Designing an antibody against a CsbD-like protein from Kushneria

A tryptophan at the end of a helix is the landmark of this site on the Kushneria CsbD-like protein, with nonpolar and charged side chains nearby. The binder is an antibody Fv. All structures and binding effects described here come from a prediction model, not from experiments.

Target sequence: MSDNAQRAKWDRIAGQLKEKWGIVANDLSAYEKGEMQRIAGMLREQKGMSREESEREAESIMRNS

Starting design: VH: EVQLVQSGAEVKKPGESLKISCKGSGYTFTRGAIGWVRQMPGKGLEWMGMILPAFSKSYYSEKFKVQVTISADKSISTAYLQWSSLKASDTAMYYCARVNFALGSALDYWGQGTLVTVSS VL: DIVMTQTPLSLSVTPGQPASISCRSSQSLLDSYGYNDLHWYLQKPGQSPQLLIYEASNRFSGVPDRFSGSGSGTDFTLKISRVEAEDVGVYYCMQSLVDTYTFGQGTKVEIK

A model of the two together, with the target as the first chain:
């Protein structure tokens, strides 16, 4: 699964949480952390990354365009 | 593997309270939502509402908004559906389901259902 | 609420023949991200519902390829290319576009 596909899924989820369900930015940060951890876990399983590598890469995927 | 396990069948009388549970496992409970779906005997599926456990925020369809309370306890990965005063018309099968935001909020995994029978 | 209307409400199919179920919504289900927020479920006799198709056309994990979904906006179709005995049950469409989800009335599929 590509990094762009993971980013697109996050963008939609975050947008819907804000627009559809009125989740404010402060509350959204906890959800973002959980999504980063899901992506990191996937990177460890699929690409054999270390915990530290996977967490850095997951954060990069979610922040960068 | 994702599993949603519901509490057992209930036989109640009108006016009694009830709280049924849905325990999720095999995924991070706070990453999605848990929805509740009613199926009256011989009838179709009705959306009741859901909870977002990460935010402790519940949403209700208008029909059920004052009839039930939806809650969760994140520490034990469990969502609840609750009545303060049951009616005979509450007799139904109640399902919980995971709302998967990555799949457009599709209900991807369902509990086994809890049969609630309310009779005088 | 968005009203979901299924046709037919009941369908009797000879084994091995195709089946088609229509779902129509009272408003467009196309979201601002380009997805149709329409999903299909099967409830086999005595069982919980199970997800078949999400976002109009994507088969969920483990769903046979004889199931396909199509449509956009307000009109959607579920097709079974060759109905098998295990496909018996009630099929539901559901919209998730807004915060109050709604199901169609269901289509009961039987083998004749």

H: and L: mark the antibody's heavy and light chains, and residues without a prefix belong to the target. Numbering is sequential along each chain.

At the start, the tryptophan, W21, lies against H:M50, H:L52, H:Y59, H:F101 and L:Y101. R12 sits among light-chain tyrosines and acidic residues, while CDR-H1 faces Y31, G34, E35 and R38. Each trial mutates the template, meaning the best design so far, and is compared with it.

Problem 1. L:Y35 rests against R12, and L:L97 grazes K20. What follows from L:Y35I together with L:L97F?

Solution. The variant ranks far lower, and the starting design remains the template. No reliable pose emerges, so contacts cannot explain the drop, and either mutation could be responsible.

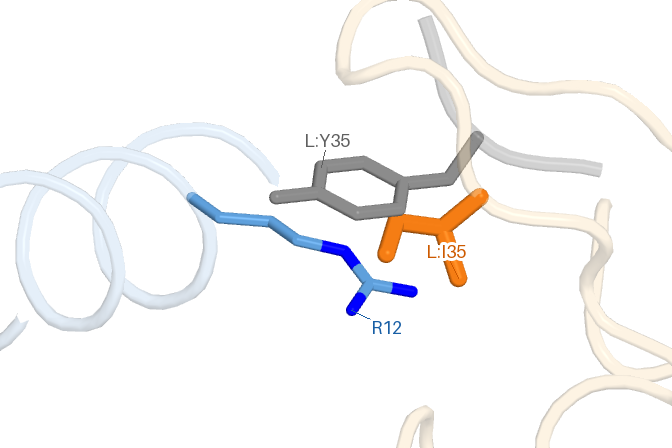
L:Y35I is shown near R12, with the old side chain gray, the new one orange and the target residue blue. Throughout, dashed lines are the polar contacts of just the one model drawn; the discussion ignores those that don't recur across predictions.

Problem 2. H:A102 in CDR-H3 only brushes K9 and I13, as L:V98 in CDR-L3 does K20. How do H:A102Q and L:V98E fare?

Solution. Predicted binding is improved, and both mutations enter the template. H:Q102 lies against I13 and hydrogen-bonds to E35, while L:E98 still hardly reaches K20 and H:F101 loses contact with L17. Glutamine's length and polar tip plausibly reach partners that alanine cannot, although the trial does not separate the two mutations.

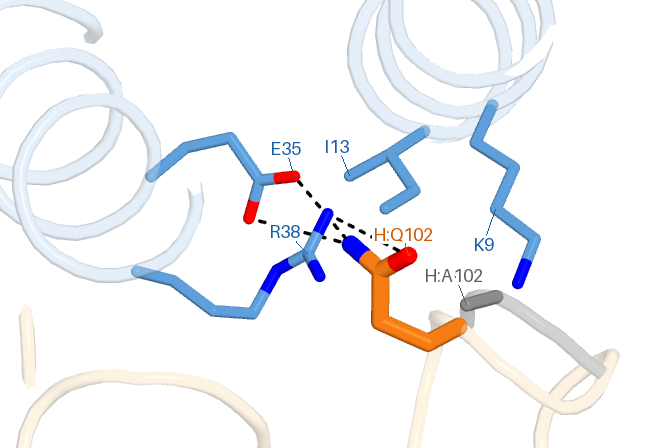
H:A102Q is shown with K9, I13, E35 and R38.

Problem 3. H:L52 in CDR-H2 nestles against W21 and I23. What does H:L52Y do?

Solution. It is predicted to impair binding severely and is discarded. The antibody can no longer be placed with confidence. One possibility is that a rigid ring with a hydroxyl is too large for this nonpolar space.

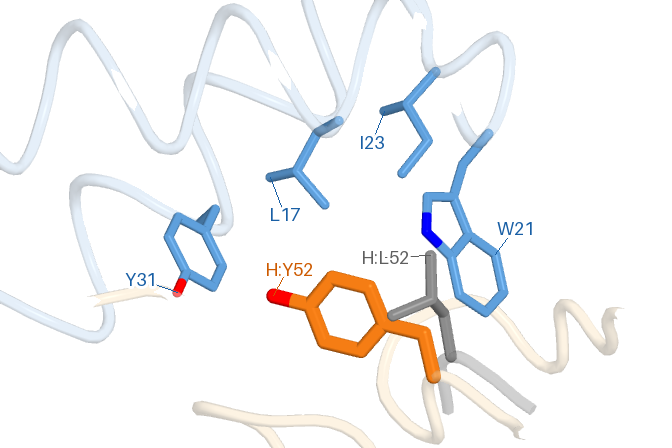
H:L52Y is shown with L17, W21, I23 and Y31.

Problem 4. L:Y33 in CDR-L1 lies along R12. What is the effect of L:Y33H?

Solution. The design is expected to be a weaker binder, so tyrosine stays. Histidine still touches R12, and H:R31 gains a backbone hydrogen bond to Y31. Tyrosine's larger, electron-rich ring probably makes a better partner for the positive charge of arginine.

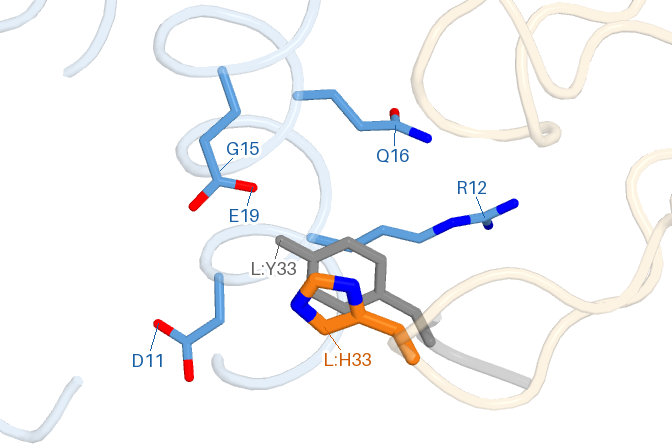
L:Y33H is shown with D11, R12, G15, Q16 and E19.

Problem 5. In CDR-H3, H:F101 contacts I13 and H:G104 scarcely meets R12. What happens with H:F101I and H:G104E?

Solution. The pair ranks lower and is not kept. H:I101 touches I13 and W21 and makes a backbone hydrogen bond to Q16, while H:E104 forms a salt bridge with R12. Elsewhere, H:R31 bonds to the G34 backbone and H:F55 reaches L17. These gains do not explain the result. Losing an aromatic ring or crowding another acid around R12 might outweigh them.

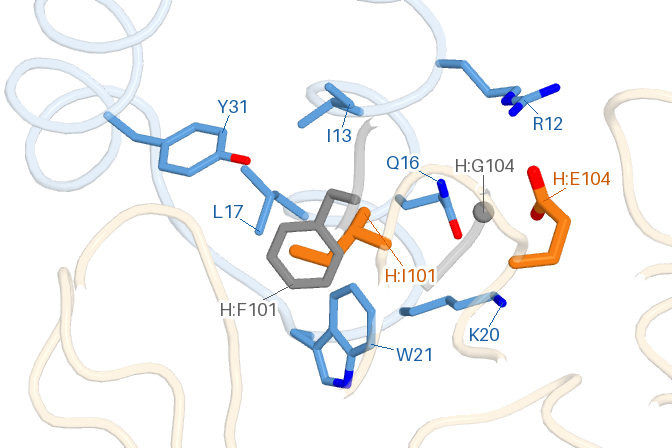
H:F101I and H:G104E are shown with target residues including R12, I13, Q16 and W21.

Problem 6. L:D99 in CDR-L3 sits against W21. How does L:D99E compare?

Solution. Predicted binding is essentially unchanged, and the template keeps aspartate. Glutamate only skims K20 and W21. H:F101 gains contact with W21 as H:L52 and L:Y101 lose it, so the shifts may roughly cancel.

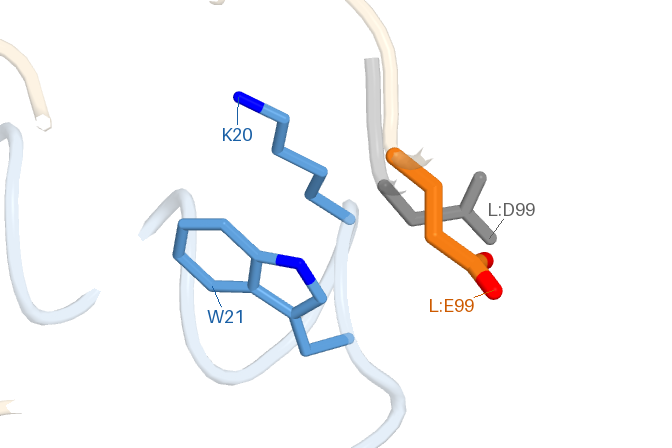
L:D99E is shown with K20 and W21.

Problem 7. H:K57 in CDR-H2 hydrogen-bonds to the backbone of W21 and G22. What comes of H:K57F?

Solution. Predicted binding is reduced, so lysine remains. Phenylalanine leans on W21 but cannot replace those bonds. H:Y59 also loses its bond to the W21 backbone, and H:L52 parts from W21 and I23, although H:F101 reaches L17 and L:D31 bonds to Q16. Backbone carbonyls exposed at a helix end likely favor a positively charged donor over a nonpolar ring.

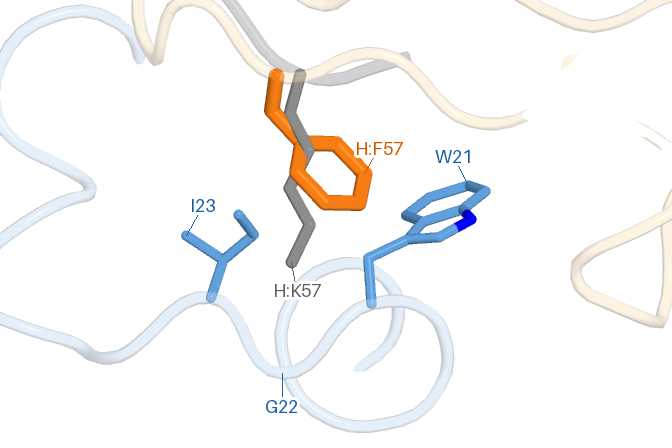
H:K57F is shown with W21, G22 and I23.

Problem 8. H:G32 in CDR-H1 makes a backbone hydrogen bond to Y31. Where does H:G32P rank?

Solution. It ranks about level with the template and is not adopted. Proline, which lacks a backbone amide hydrogen, makes no lasting target contact. Neighboring H:R31 picks up a backbone bond to Y31, which may compensate.

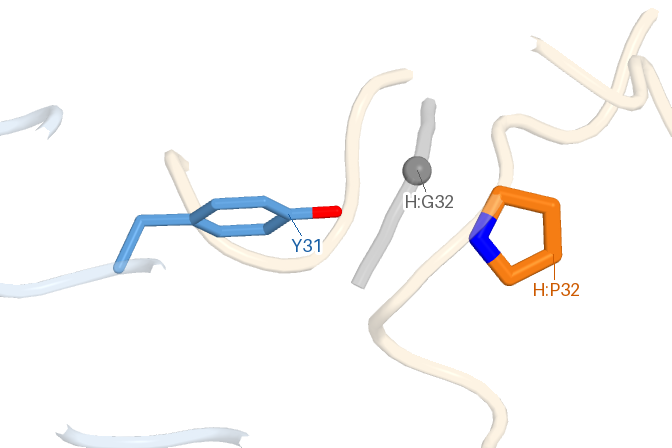
H:G32P is shown with Y31.

Problem 9. H:R31 lies against R38, another arginine. What is the result of H:R31L?

Solution. The mutation is predicted to improve binding and joins the template. Leucine settles against Y31, G34, E35 and R38. It probably helps by removing repulsion between positive charges while fitting the shallow surface that G34 leaves on the helix.

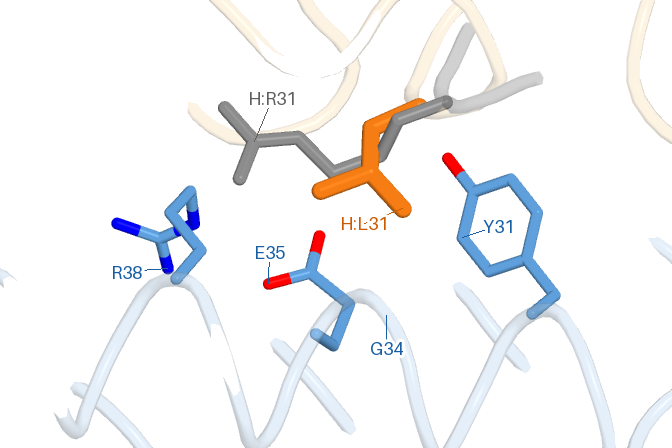
H:R31L is shown with Y31, G34, E35 and R38.

Problem 10. In CDR-L3, L:S96 makes a backbone hydrogen bond to K20, and L:Y101 flanks W21. What do L:S96Y and L:Y101L do together?

Solution. A weaker binder is expected, and neither mutation is retained. L:Y96 keeps the K20 bond and both touches and hydrogen-bonds to W21. However, L:L101 hardly reaches the tryptophan, and L:D99 loses its contact there. A ring at the new position apparently does not substitute for the original arrangement.

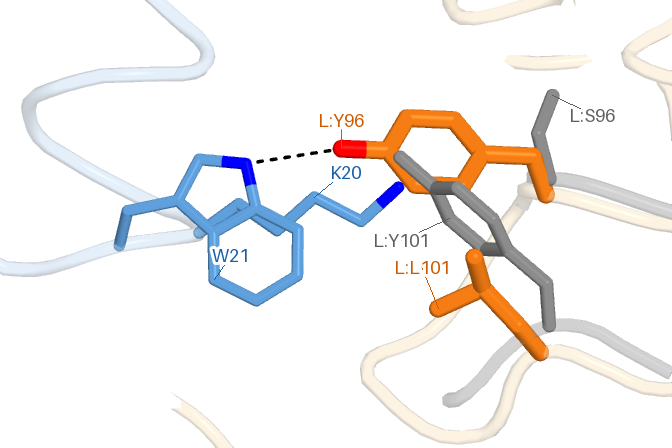
L:S96Y and L:Y101L are shown with K20 and W21.

Problem 11. H:Y59 rests on W21 and hydrogen-bonds to its backbone, while H:F101 touches I13. How does the design respond to H:Y59T and H:F101L?

Solution. It ranks lower, leaving the template as it is. Both smaller residues still touch their partners, but threonine lacks the backbone bond. H:L52 loses I23, L:D99 loses W21, H:F55 gains L17, and the bond to Y31 passes from H:G32 to H:L31. Threonine is probably too short to place its hydroxyl as tyrosine does, though H:F101L may share the cost.

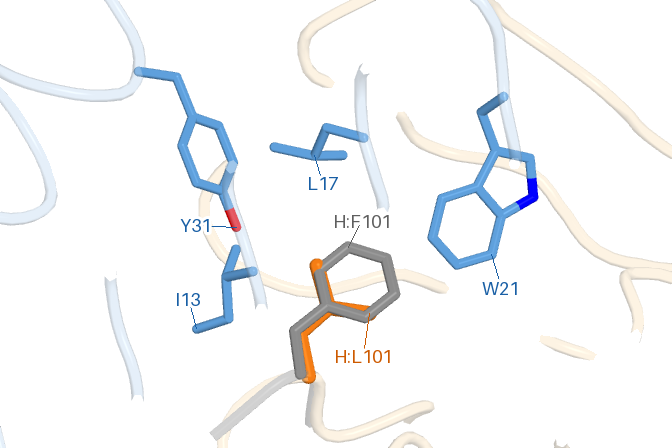
H:F101L is shown with I13, L17, W21 and Y31.

Problem 12. L:Y33 borders R12, and L:D99 borders W21. What is predicted for L:Y33G with L:D99A?

Solution. The pair is predicted to impair binding and is set aside. Glycine has no persistent target contact, and alanine merely grazes K20 and W21. H:L52 loses I23, while H:F55 gains L17. Removing the ring beside R12 is a plausible cause, in line with L:Y33H, but L:D99A may contribute.

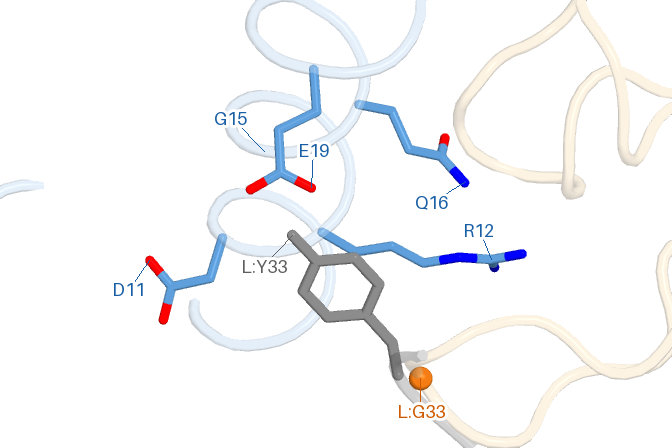
L:Y33G is shown with D11, R12, G15, Q16 and E19.

Problem 13. H:L31 contacts Y31, G34, E35 and R38, and L:Y35 contacts R12. How do H:L31Q and L:Y35I perform?

Solution. Predicted binding is reduced, so the template stands. Glutamine touches Y31 and G34 and bonds to the Y31 backbone, but gives up E35 and R38. Isoleucine still meets R12, without an aromatic face to offer. Either loss could matter. A pose survives here with L:Y35I, which suggests a role for L:L97F in the first trial, although the templates differ.

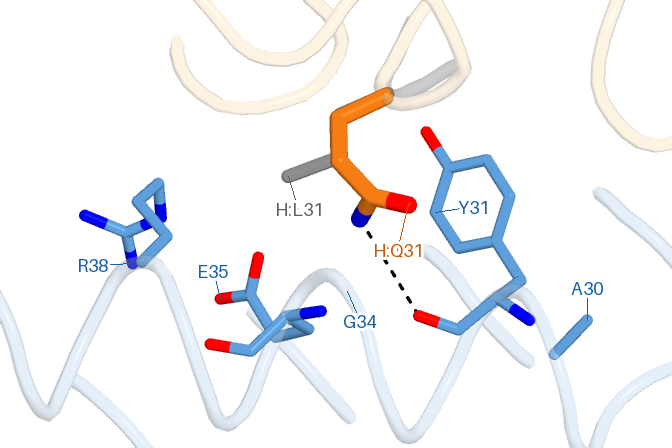
H:L31Q is shown with A30, Y31, G34, E35 and R38.

Problem 14. In the current template, L:L97 and L:E98 make backbone hydrogen bonds to K20. What follows from L:L97V and L:E98R?

Solution. The variant is expected to bind about as well, and the template is retained. Both new residues only brush K20. So little effect despite a charge reversal suggests that these side chains are peripheral, unless the mutations offset each other.

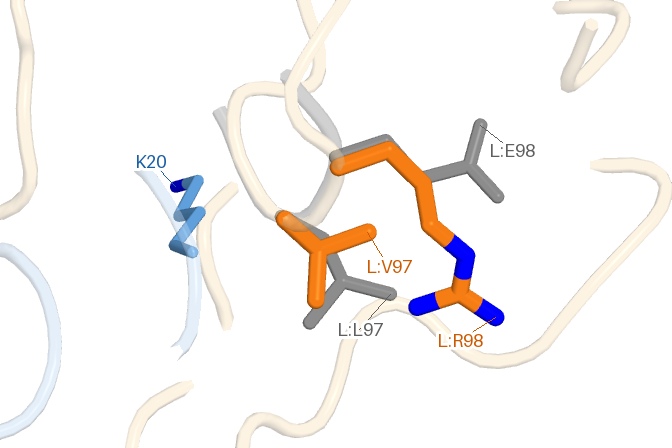
L:L97V and L:E98R are shown with K20.

Problem 15. H:Y59 touches W21 and bonds to its backbone, while L:D37 forms a salt bridge with R12. What happens with H:Y59W and L:D37Q?

Solution. Predicted binding is greatly reduced, and both are dropped. H:W59 lies against W21 and I23 without the backbone bond, and L:Q37 loses the salt bridge and only skims Q16. H:K57 trades its W21 bond for a salt bridge with D27, H:F55 gains L17, and the Y31 bond moves from H:G32 to H:L31. Disrupting polar contacts at both W21 and R12 probably explains the size of the drop.

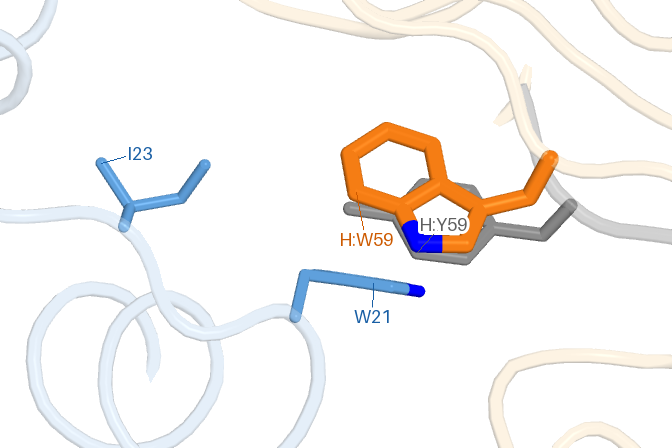
H:Y59W is shown with W21 and I23.

Problem 16. H:L31 sits among Y31, G34, E35 and R38. How does H:L31F fare?

Solution. This design ranks far lower, so leucine stays. Phenylalanine touches Y31 and G34 but no longer E35 or R38. Nonpolar character alone seems insufficient, and a broad, flat ring likely fits this surface less well than a compact, branched chain.

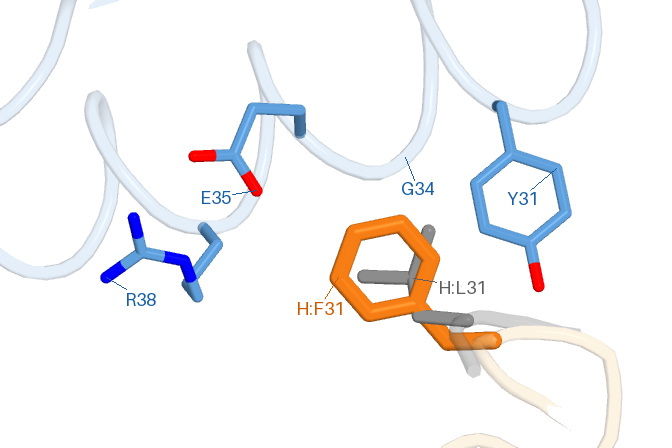
H:L31F is shown with Y31, G34, E35 and R38.

The best design overall carries H:R31L, H:A102Q and L:V98E. It ranks far higher than the starting design, and its interface is predicted with moderate confidence.

Final design: VH: EVQLVQSGAEVKKPGESLKISCKGSGYTFTLGAIGWVRQMPGKGLEWMGMILPAFSKSYYSEKFKVQVTISADKSISTAYLQWSSLKASDTAMYYCARVNFQLGSALDYWGQGTLVTVSS VL: DIVMTQTPLSLSVTPGQPASISCRSSQSLLDSYGYNDLHWYLQKPGQSPQLLIYEASNRFSGVPDRFSGSGSGTDFTLKISRVEAEDVGVYYCMQSLEDTYTFGQGTKVEIK

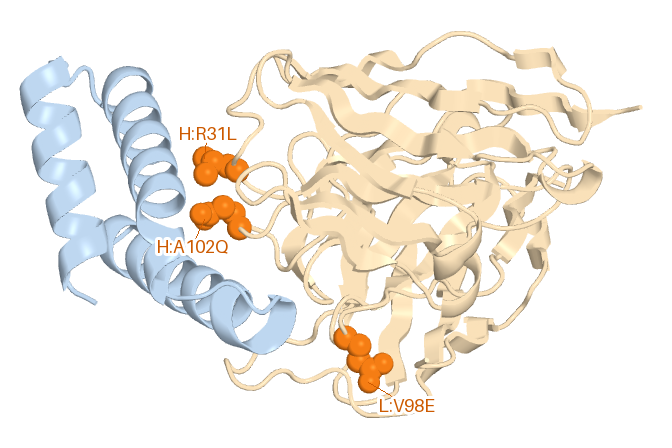
The final complex is shown with the target pale blue, the antibody pale orange and the side chains that differ from the start as orange spheres.

Along the helix bearing Y31 and R38, the predictions favor a medium-sized nonpolar side chain, H:L31, over a positive charge or an aromatic ring. They also favor the design with H:Q102, whose long polar side chain spans K9, I13, E35 and R38. That gain is shared with L:V98E, at a position that appears tolerant.

Around W21, the predictions favor leucine at H:L52 and a long hydrogen-bond donor at H:K57, with rings best avoided at both. Paired mutations also support keeping the donor at H:Y59 and the aromatic rings of H:F101 and L:Y101. H:M50 and H:F55 add nonpolar contacts but are untested.

Around R12, the favored arrangement combines the rings of L:Y33 and L:Y35 with the acids L:D31, L:D37 and L:E55, although only L:Y33 is tested alone. Across the site, the predictions favor side chains that fit closely and preserve these polar partners over bulkier or shorter ones that trade them for other contacts.